The surface this binder covers belongs to a bacterial transcriptional regulator of the HxlR family. It spans helices, strands and the loops between them, and mixes several arginines with polar, acidic and hydrophobic side chains. The binder is a helical minibinder of 74 residues. Nothing here is measured in a lab: every structure and every effect is a computed prediction.

Target sequence: MAKSPPKPGKKVRSSESGRPIMALLDLLGRRWALRIIWELREGPLRFRGLQEASGGLSPTLLNQRLRELREADAVELTDKGYRLTKDGEELFVVLAPLNDWAEKWALRTSNNEVT

Starting binder: NEALKKYYQEDVKAYKEAVNEYKEKKKQGKISEKQLSILKQLIEKVDELAEAVKNGDYDSAEEISILAERIIAQ

The predicted pose of the binder on its target:
């Protein structure tokens, strides 16, 4: 996955300008990236708090995902811990209905019913 | 107090886990230069954090925990 994630200091945009949705999908498709955004939805969490909320995610993987999200300006590190930036909060607002859709979709396919 | 001690003892444990994982990557030859720098700094801060907790110095423990978090975030 050589192209994703973005480098430090860059916004979430592809250098192939016209494809910003693909850059976003590359970022969010990294394992645990969406989970981290979700866990930060209600305020900052320290590194240990994120690790615990994610079910004990390995420290190096968690750090790598956080670095990628910080480079994309979706997450920032403050004295209170990691938090969503303004852009990250807006991104979460867009993602929340997608999560709702996915939950309903899973119920339909799991129940294997016609109605 | 007992709640603060337990809280920072868990921080010590979490950062020791990070140190151990970076050491394993180093042993396997899979550690980046950045991660090696993180490892060296984090070892020092984890030792300092554990000492602060042992001494009941929770103001220092908080400051050291913030520094450890900054180090791993590099």
């Amino acid at each position: 996955m050589a192209k994703s994630p973005p480098k430090p200091g860059k916004k979430v945009r592809s250098s192939e300008s016209g494809r910003p949705i693909m850059a976003l999908l590359d970022l969010l498709g990294r394992r645990w990236a969406l989970r981290i955004i979700w866990e930060l939805r209600e305020g900052p969490l320290r590194f240990r708090g994120l690790q615990e909320a994610s079910g004990g995610l390995s420290p190096t993987l968690l750090n790598q995902r956080l670095r990628e999200l910080r480079e994309a300006d979706a997450v920032e590190l403050t004295d209170k811990g990691y938090r969503l930036t303004k852009d990250g909060e807006e991104l979460f607002v867009v993602l929340a209905p997608l999560n709702d859709w996915a939950e309903k979709w899973a119920l339909r396919t799991s129940n294997n019913e016609v109605t | 107090n007992e709640a603060l001690k337990k809280y920072y003892q868990e921080d010590v444990k979490a950062y020791k886990e990070a140190v151990n994982e970076y050491k394993e990557k180093k042993k396997q030859g899979k550690i980046s230069e950045k991660q090696l720098s993180i490892l060296k700094q984090l070892i020092e801060k984890v030792d300092e954090l554990a000492e602060a907790v042992k001494n009941g110095d929770y103001d220092s423990a908080e400051e050291i925990s913030i520094l450890a978090e900054r180090i791993i975030a590099q």

At the start, the binder's first helix lies along target Arg48, Gln51, Ser58, Pro59 and Thr60. Its third helix meets a neighbouring patch that includes target Arg46, Phe47, Asn63, Leu77 and Asp79. Each design is made from, and compared with, the best one so far, called the working design.

The first design is Y7R+D11P+I72V. Here the changes sharply lower predicted binding. In the working design, binder Tyr7 makes a backbone hydrogen bond to target Arg48, binder Asp11 forms a salt bridge with that arginine, and binder Ile72 rests against target Phe47. The variant cannot be placed reliably, so its contacts are unknown. Proline removes the charge and tends to break helices, making it a plausible culprit, though not an isolated one.

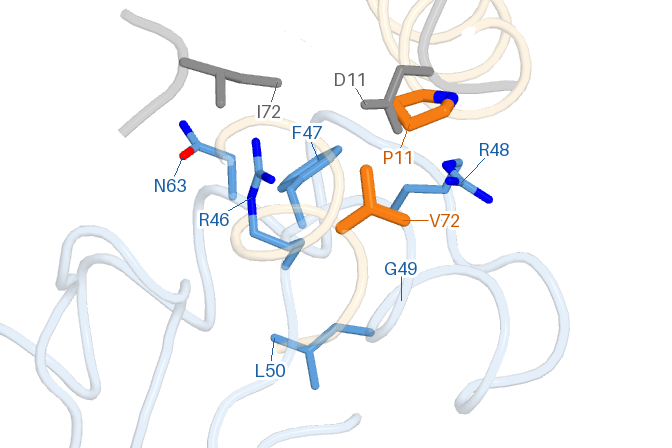
I72V and D11P laid onto the earlier pose near target Phe47, Arg48 and Asn63, with old side chains gray, new ones orange and target residues blue. Dashes in these pictures mark polar contacts in a single prediction; some don't hold up in repeat predictions, and the text doesn't count them.

Next comes A14P+E21Y. Our model suggests that this pair severely hinders recognition of the target. Binder Ala14 normally sits against target Arg48, while binder Glu21 hydrogen bonds to target Ser58 and Thr60, including the latter's backbone. No trustworthy complex emerges. Proline may distort the first helix, and tyrosine probably cannot reproduce the bonds of a carboxylate.

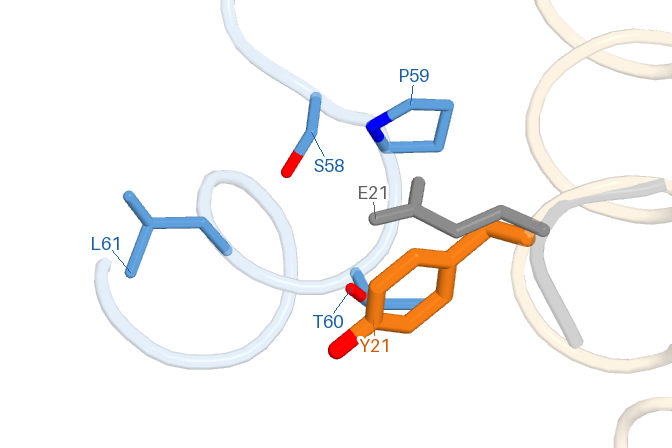
E21Y laid onto the earlier pose beside target Ser58, Pro59 and Thr60.

Should E21Y+K25L be adopted, the target is expected to be held far more weakly. Binder Glu21 and Lys25, a helical turn apart, both touch target Thr60 in the working design. The new arrangement is uncertain, but two less polar side chains may be a poor match for the hydroxyl and backbone groups exposed here.

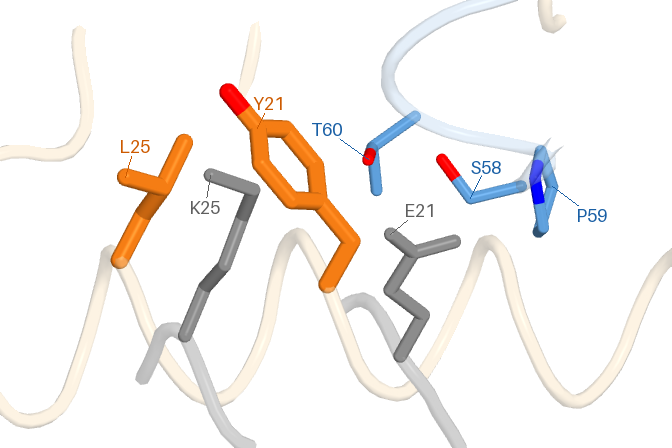
E21Y and K25L with target Ser58, Pro59 and Thr60.

What D11W+A14Y does, basically, is greatly reduce modelled binding. Both binder positions face target Arg48, the aspartate pairing with its charge and the alanine fitting close beside it. Aromatic rings can stack on arginine, but no dependable pose supports that here. The pair gives up a salt bridge and may also crowd the site.

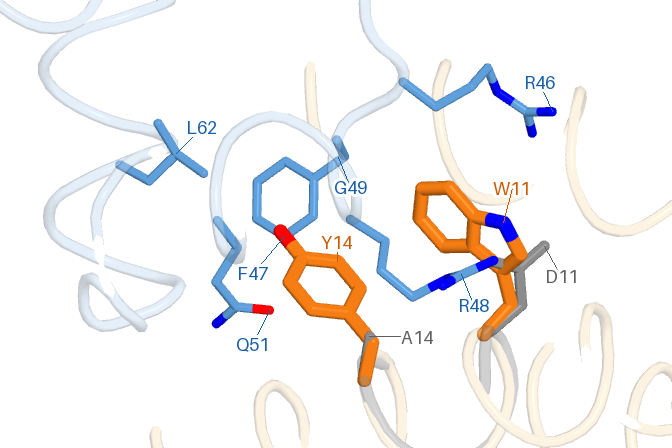
D11W and A14Y laid onto the earlier pose around target Arg46, Arg48 and Gln51.

Predicted binding to the target, given Y22E+I72R, drops steeply. Binder Tyr22 had leaned on target Thr60, and binder Ile72 on target Phe47. The variant has no convincing placement. One possible reason is that a charged arginine makes a poor substitute for a compact hydrophobic group beside the phenyl ring.

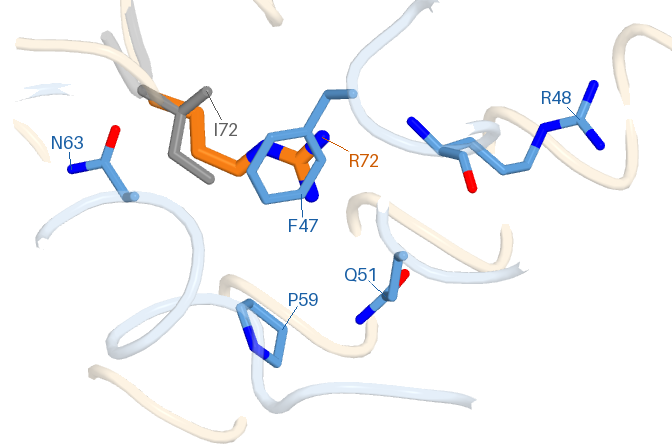
I72R laid onto the earlier pose near target Phe47, Pro59 and Asn63.

The A18V variant is predicted to leave this binder better able to bind the target. Binder residue 18, in the first helix, touches target Pro59 both before and after, and valine's extra methyl groups may fit the proline ring more snugly in this setting. Binder Glu21 now also meets that proline, while binder Glu17 loses its contacts with target Gln51 and Pro59, and binder Tyr22 eases off target Thr60. A18V enters the working design.

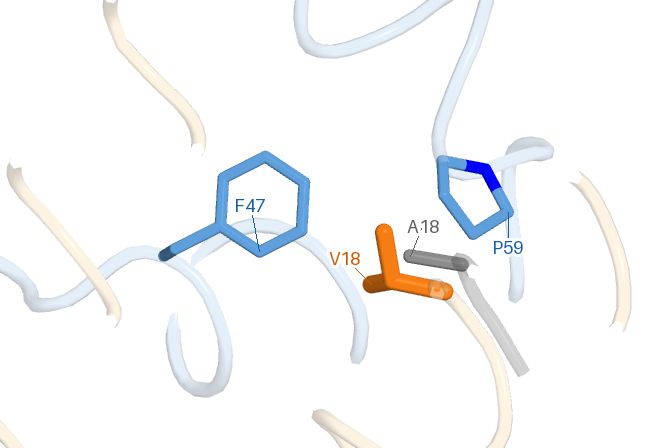
A18V with target Phe47 and Pro59.

The following design is E21Y+I66S+E69K. Here computed binding falls a long way, and the pose becomes unreliable. Binder Ile66 only grazes the target beforehand, but binder Glu69 lies among target Arg46, Phe47, Leu77 and Tyr82 and bonds to the phenylalanine's backbone. Lysine would bring a positive charge next to the arginine, while the bonds of binder Glu21 are at risk too.

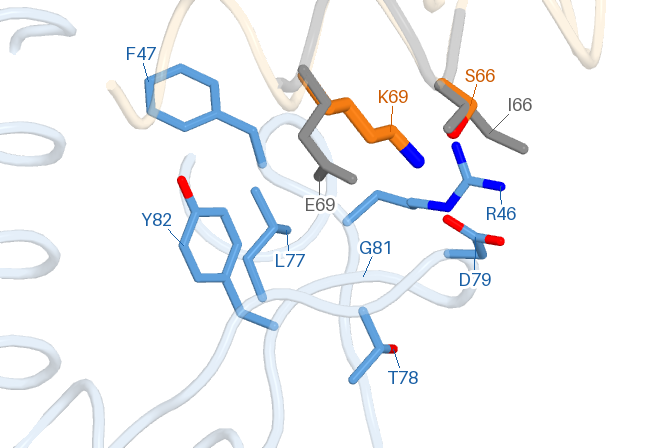
E69K and I66S laid onto the earlier pose near target Arg46, Phe47, Leu77 and Asp79.

Our model suggests that S65A+E69D+I72L, all in the third helix, enhances recognition of the target. Binder Ala65, like the serine, just brushes target Arg46. The shorter binder Asp69 keeps the bond to the backbone of target Phe47 and forms a salt bridge with target Arg46. Binder Leu72 stays against target Phe47 and Asn63 and adds a backbone hydrogen bond to target Arg67.

Elsewhere, binder Tyr7 and Asp11 settle against target Arg48, and binder Tyr15 bonds to target Arg46. These conservative changes seem to refine the fit, though none can be credited alone. All three are carried forward.

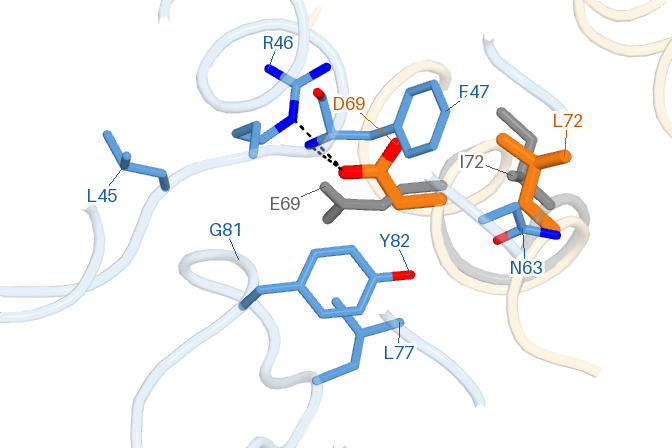
E69D and I72L with target Arg46, Phe47, Asn63 and Leu77.

Should D11Q+Y22I+D69K be adopted, the predicted hold on the target will be much weaker. Binder Tyr22 makes only glancing contact at this stage, whereas binder Asp11 and Asp69 pair with target Arg48 and Arg46, respectively. No reliable new contacts can be read, but neutralizing one acid and reversing the other probably spoils the charge match.

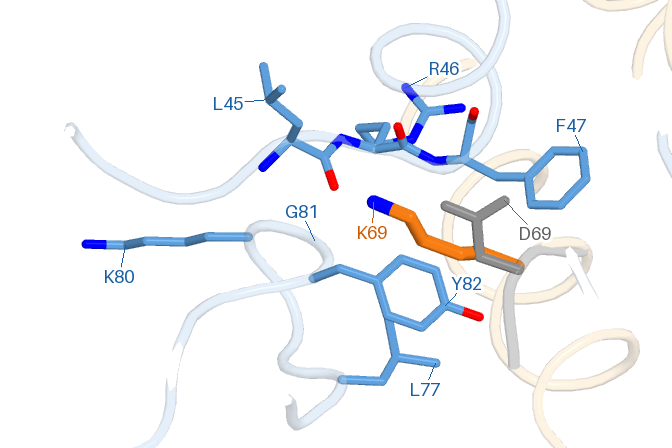
D69K laid onto the earlier pose near target Arg46, Phe47 and Leu77.

What E21R+R70Y+L72N does is cut predicted binding heavily. Binder Arg21 hardly reaches target Pro59 and Thr60, losing the glutamate's hydrogen bonds. Binder Asn72 bonds to target Asn63 but no longer covers target Phe47. Binder Tyr70 trades a salt bridge with target Asp79 for hydrogen bonds to target Thr78 and Asp79. The new bonds apparently cannot make up for the losses.

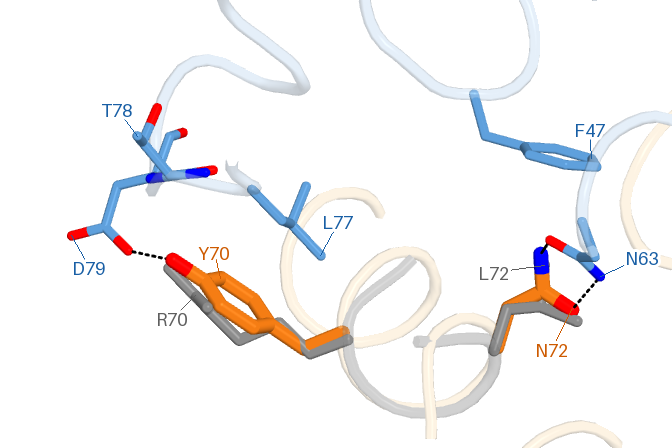
R70Y and L72N with target Phe47, Asn63, Leu77, Thr78 and Asp79.

Modelled binding, given A73V+Q74K, drops sharply. In the working design, binder Ala73 and Gln74 use their backbones to hydrogen bond to target Arg70 and Arg67, respectively. Such bonds could in principle survive new side chains, and the variant's position is uncertain, so the contacts do not explain this result.

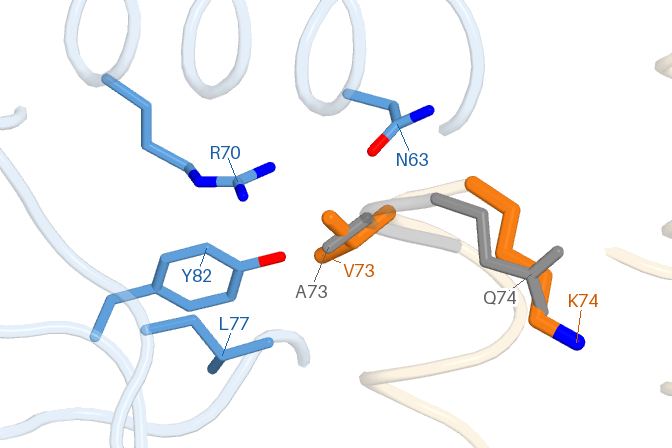
A73V and Q74K with target Asn63, Arg70, Leu77 and Tyr82.

The D69F+L72G variant is expected to leave the binder much less able to bind. It removes both the acid that pairs with target Arg46 and the leucine that covers target Phe47, and no credible pose results. Glycine offers no side chain for packing and may also loosen the end of the helix.

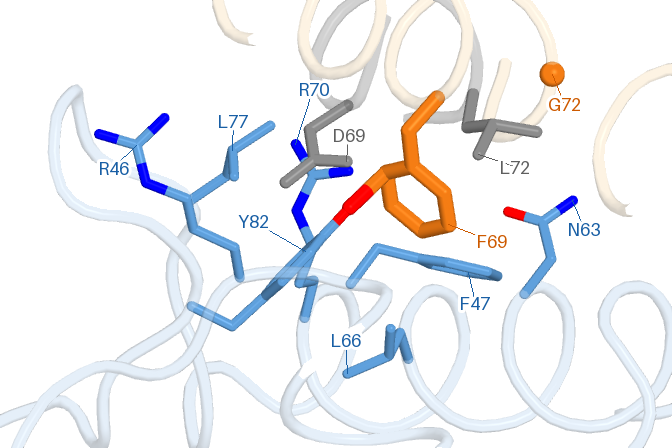
D69F and L72G with target Arg46, Phe47, Asn63 and Leu77.

Then D11Q is tried alone. Here the change greatly lowers predicted binding. Binder Gln11 still lies against target Arg48 but cannot form the salt bridge. The hydrogen bonds from binder Tyr7 to target Arg48 and from binder Tyr15 to target Arg46 also disappear. Because this change is isolated, it is good evidence that polar contact is not enough at this position, and that the negative charge probably matters.

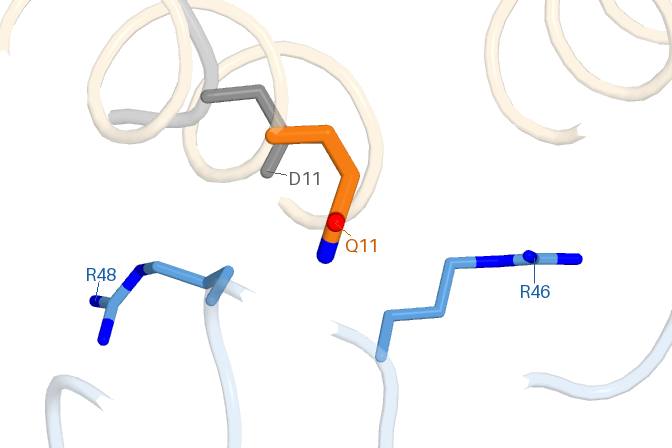
D11Q with target Arg46 and Arg48.

Our model suggests that E10K+R70F improves recognition of the target. Binder Arg70 had touched target Leu77 and paired with target Asp79. The phenylalanine gives up that salt bridge and lies across target Leu77, Thr78 and Asp79, and binder Ile66 now meets the aspartate too. A broad ring may suit this surface. Binder Lys10 touches target Arg48 just as the glutamate did, so the contacts show no benefit from the charge reversal. Their contributions are not separated, and both join the working design.

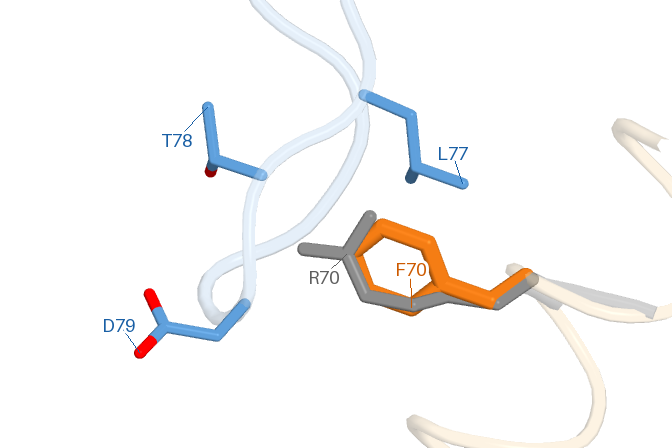
R70F with target Leu77, Thr78 and Asp79.

Should V18I+E21Y+F70Q be adopted, the target is predicted to be held far more loosely. Binder Ile18 reaches beyond target Pro59 to Phe47 and Thr60. However, binder Tyr21 merely rests on target Thr60 without the glutamate's hydrogen bonds, and binder Gln70 keeps only a faint touch on target Leu77. Every design containing E21Y has fared badly, which suggests that the glutamate matters, although it is never changed alone.

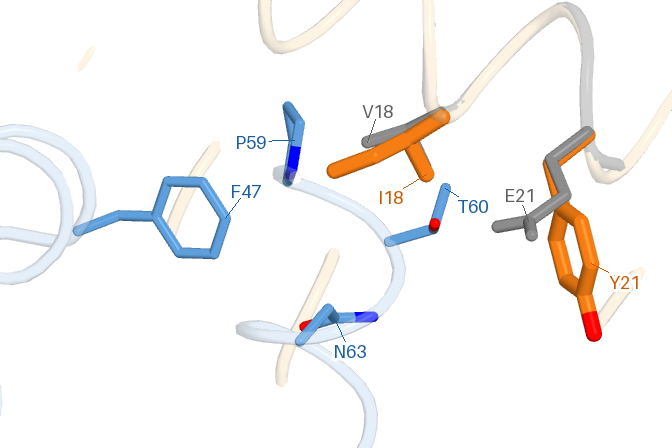
E21Y and V18I near target Phe47, Pro59 and Thr60, with the old binder laid onto the new pose.

What K25F+S37N does, basically, is reduce computed binding. Binder Phe25 presses against target Thr60, which the lysine only skimmed, and binder residue 37, in the second helix, has no lasting target contact in either form. Binder Tyr7 loses its packing against target Arg48, and binder Glu17 loses a hydrogen bond it had regained with target Gln51, so the cost may be indirect.

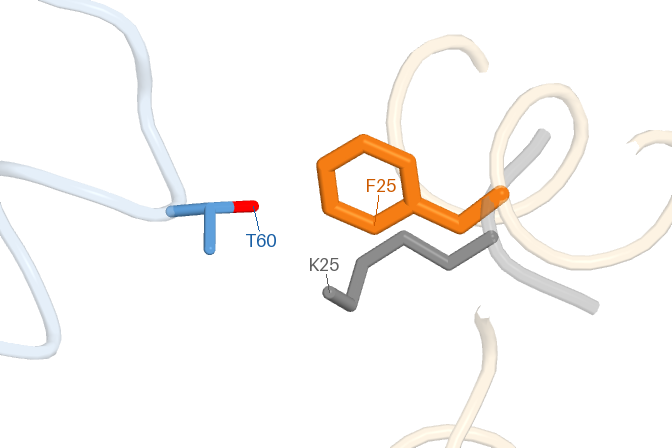
K25F with target Thr60.

Predicted binding, given V18A+K25F+D59E, stays about level. Binder Ala18 still touches target Pro59, binder Phe25 again meets target Thr60, and binder residue 59 stays out of the interface. Binder Tyr7, Tyr22 and Ile66 gain contacts, while binder Leu72 loses its packing against target Asn63. These shifts may offset the return to alanine, or valine may matter less in this setting. The working design is unchanged.

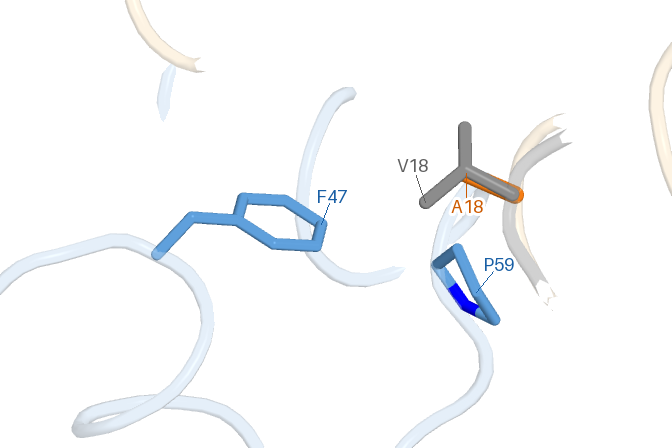
V18A with target Phe47 and Pro59.

The best design overall carries E10K+A18V+S65A+E69D+R70F+I72L. It is predicted to bind far better than the starting binder, and its interface is modelled with confidence.

Final binder: NEALKKYYQKDVKAYKEVVNEYKEKKKQGKISEKQLSILKQLIEKVDELAEAVKNGDYDSAEEIAILADFILAQ

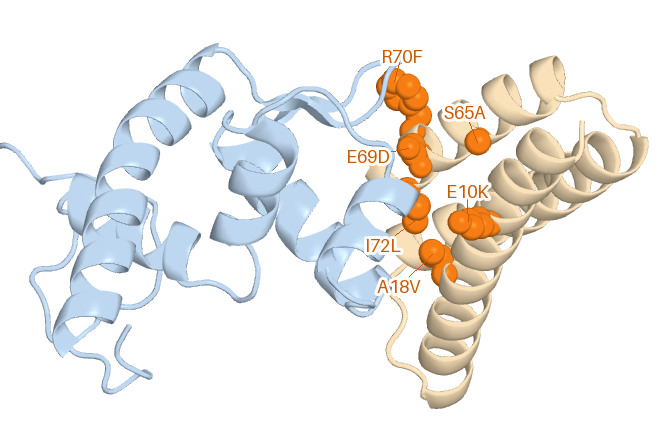
The whole final complex, with the target pale blue, the binder pale orange and side chains that differ from the start as orange spheres.

Against this target, the predictions favor a binder with well-placed acids. Binder Asp11 pairs with target Arg48 and has the clearest support, since even glutamine cannot stand in for it. Binder Asp69 pairs with target Arg46 and bonds to the backbone of target Phe47, while binder Glu21 hydrogen bonds to target Ser58 and Thr60.

Around these acids, the predictions favor hydrophobic side chains matched to the local surface: a small one such as valine at binder position 18 against target Pro59, leucine at binder position 72 against target Phe47, and phenylalanine at binder position 70 across target Leu77 to Asp79. The last two, like binder Asp69, are supported only as parts of combined changes. The binder's closing Ala73 and Gln74, whose backbones meet target arginines, seem best left alone.

The designs predicted to bind poorly suggest what to avoid: neutralizing or reversing the key acids, putting proline or bulky rings at binder positions 11 and 14, and replacing the hydrophobic side chain at binder position 72 with a polar one or with glycine.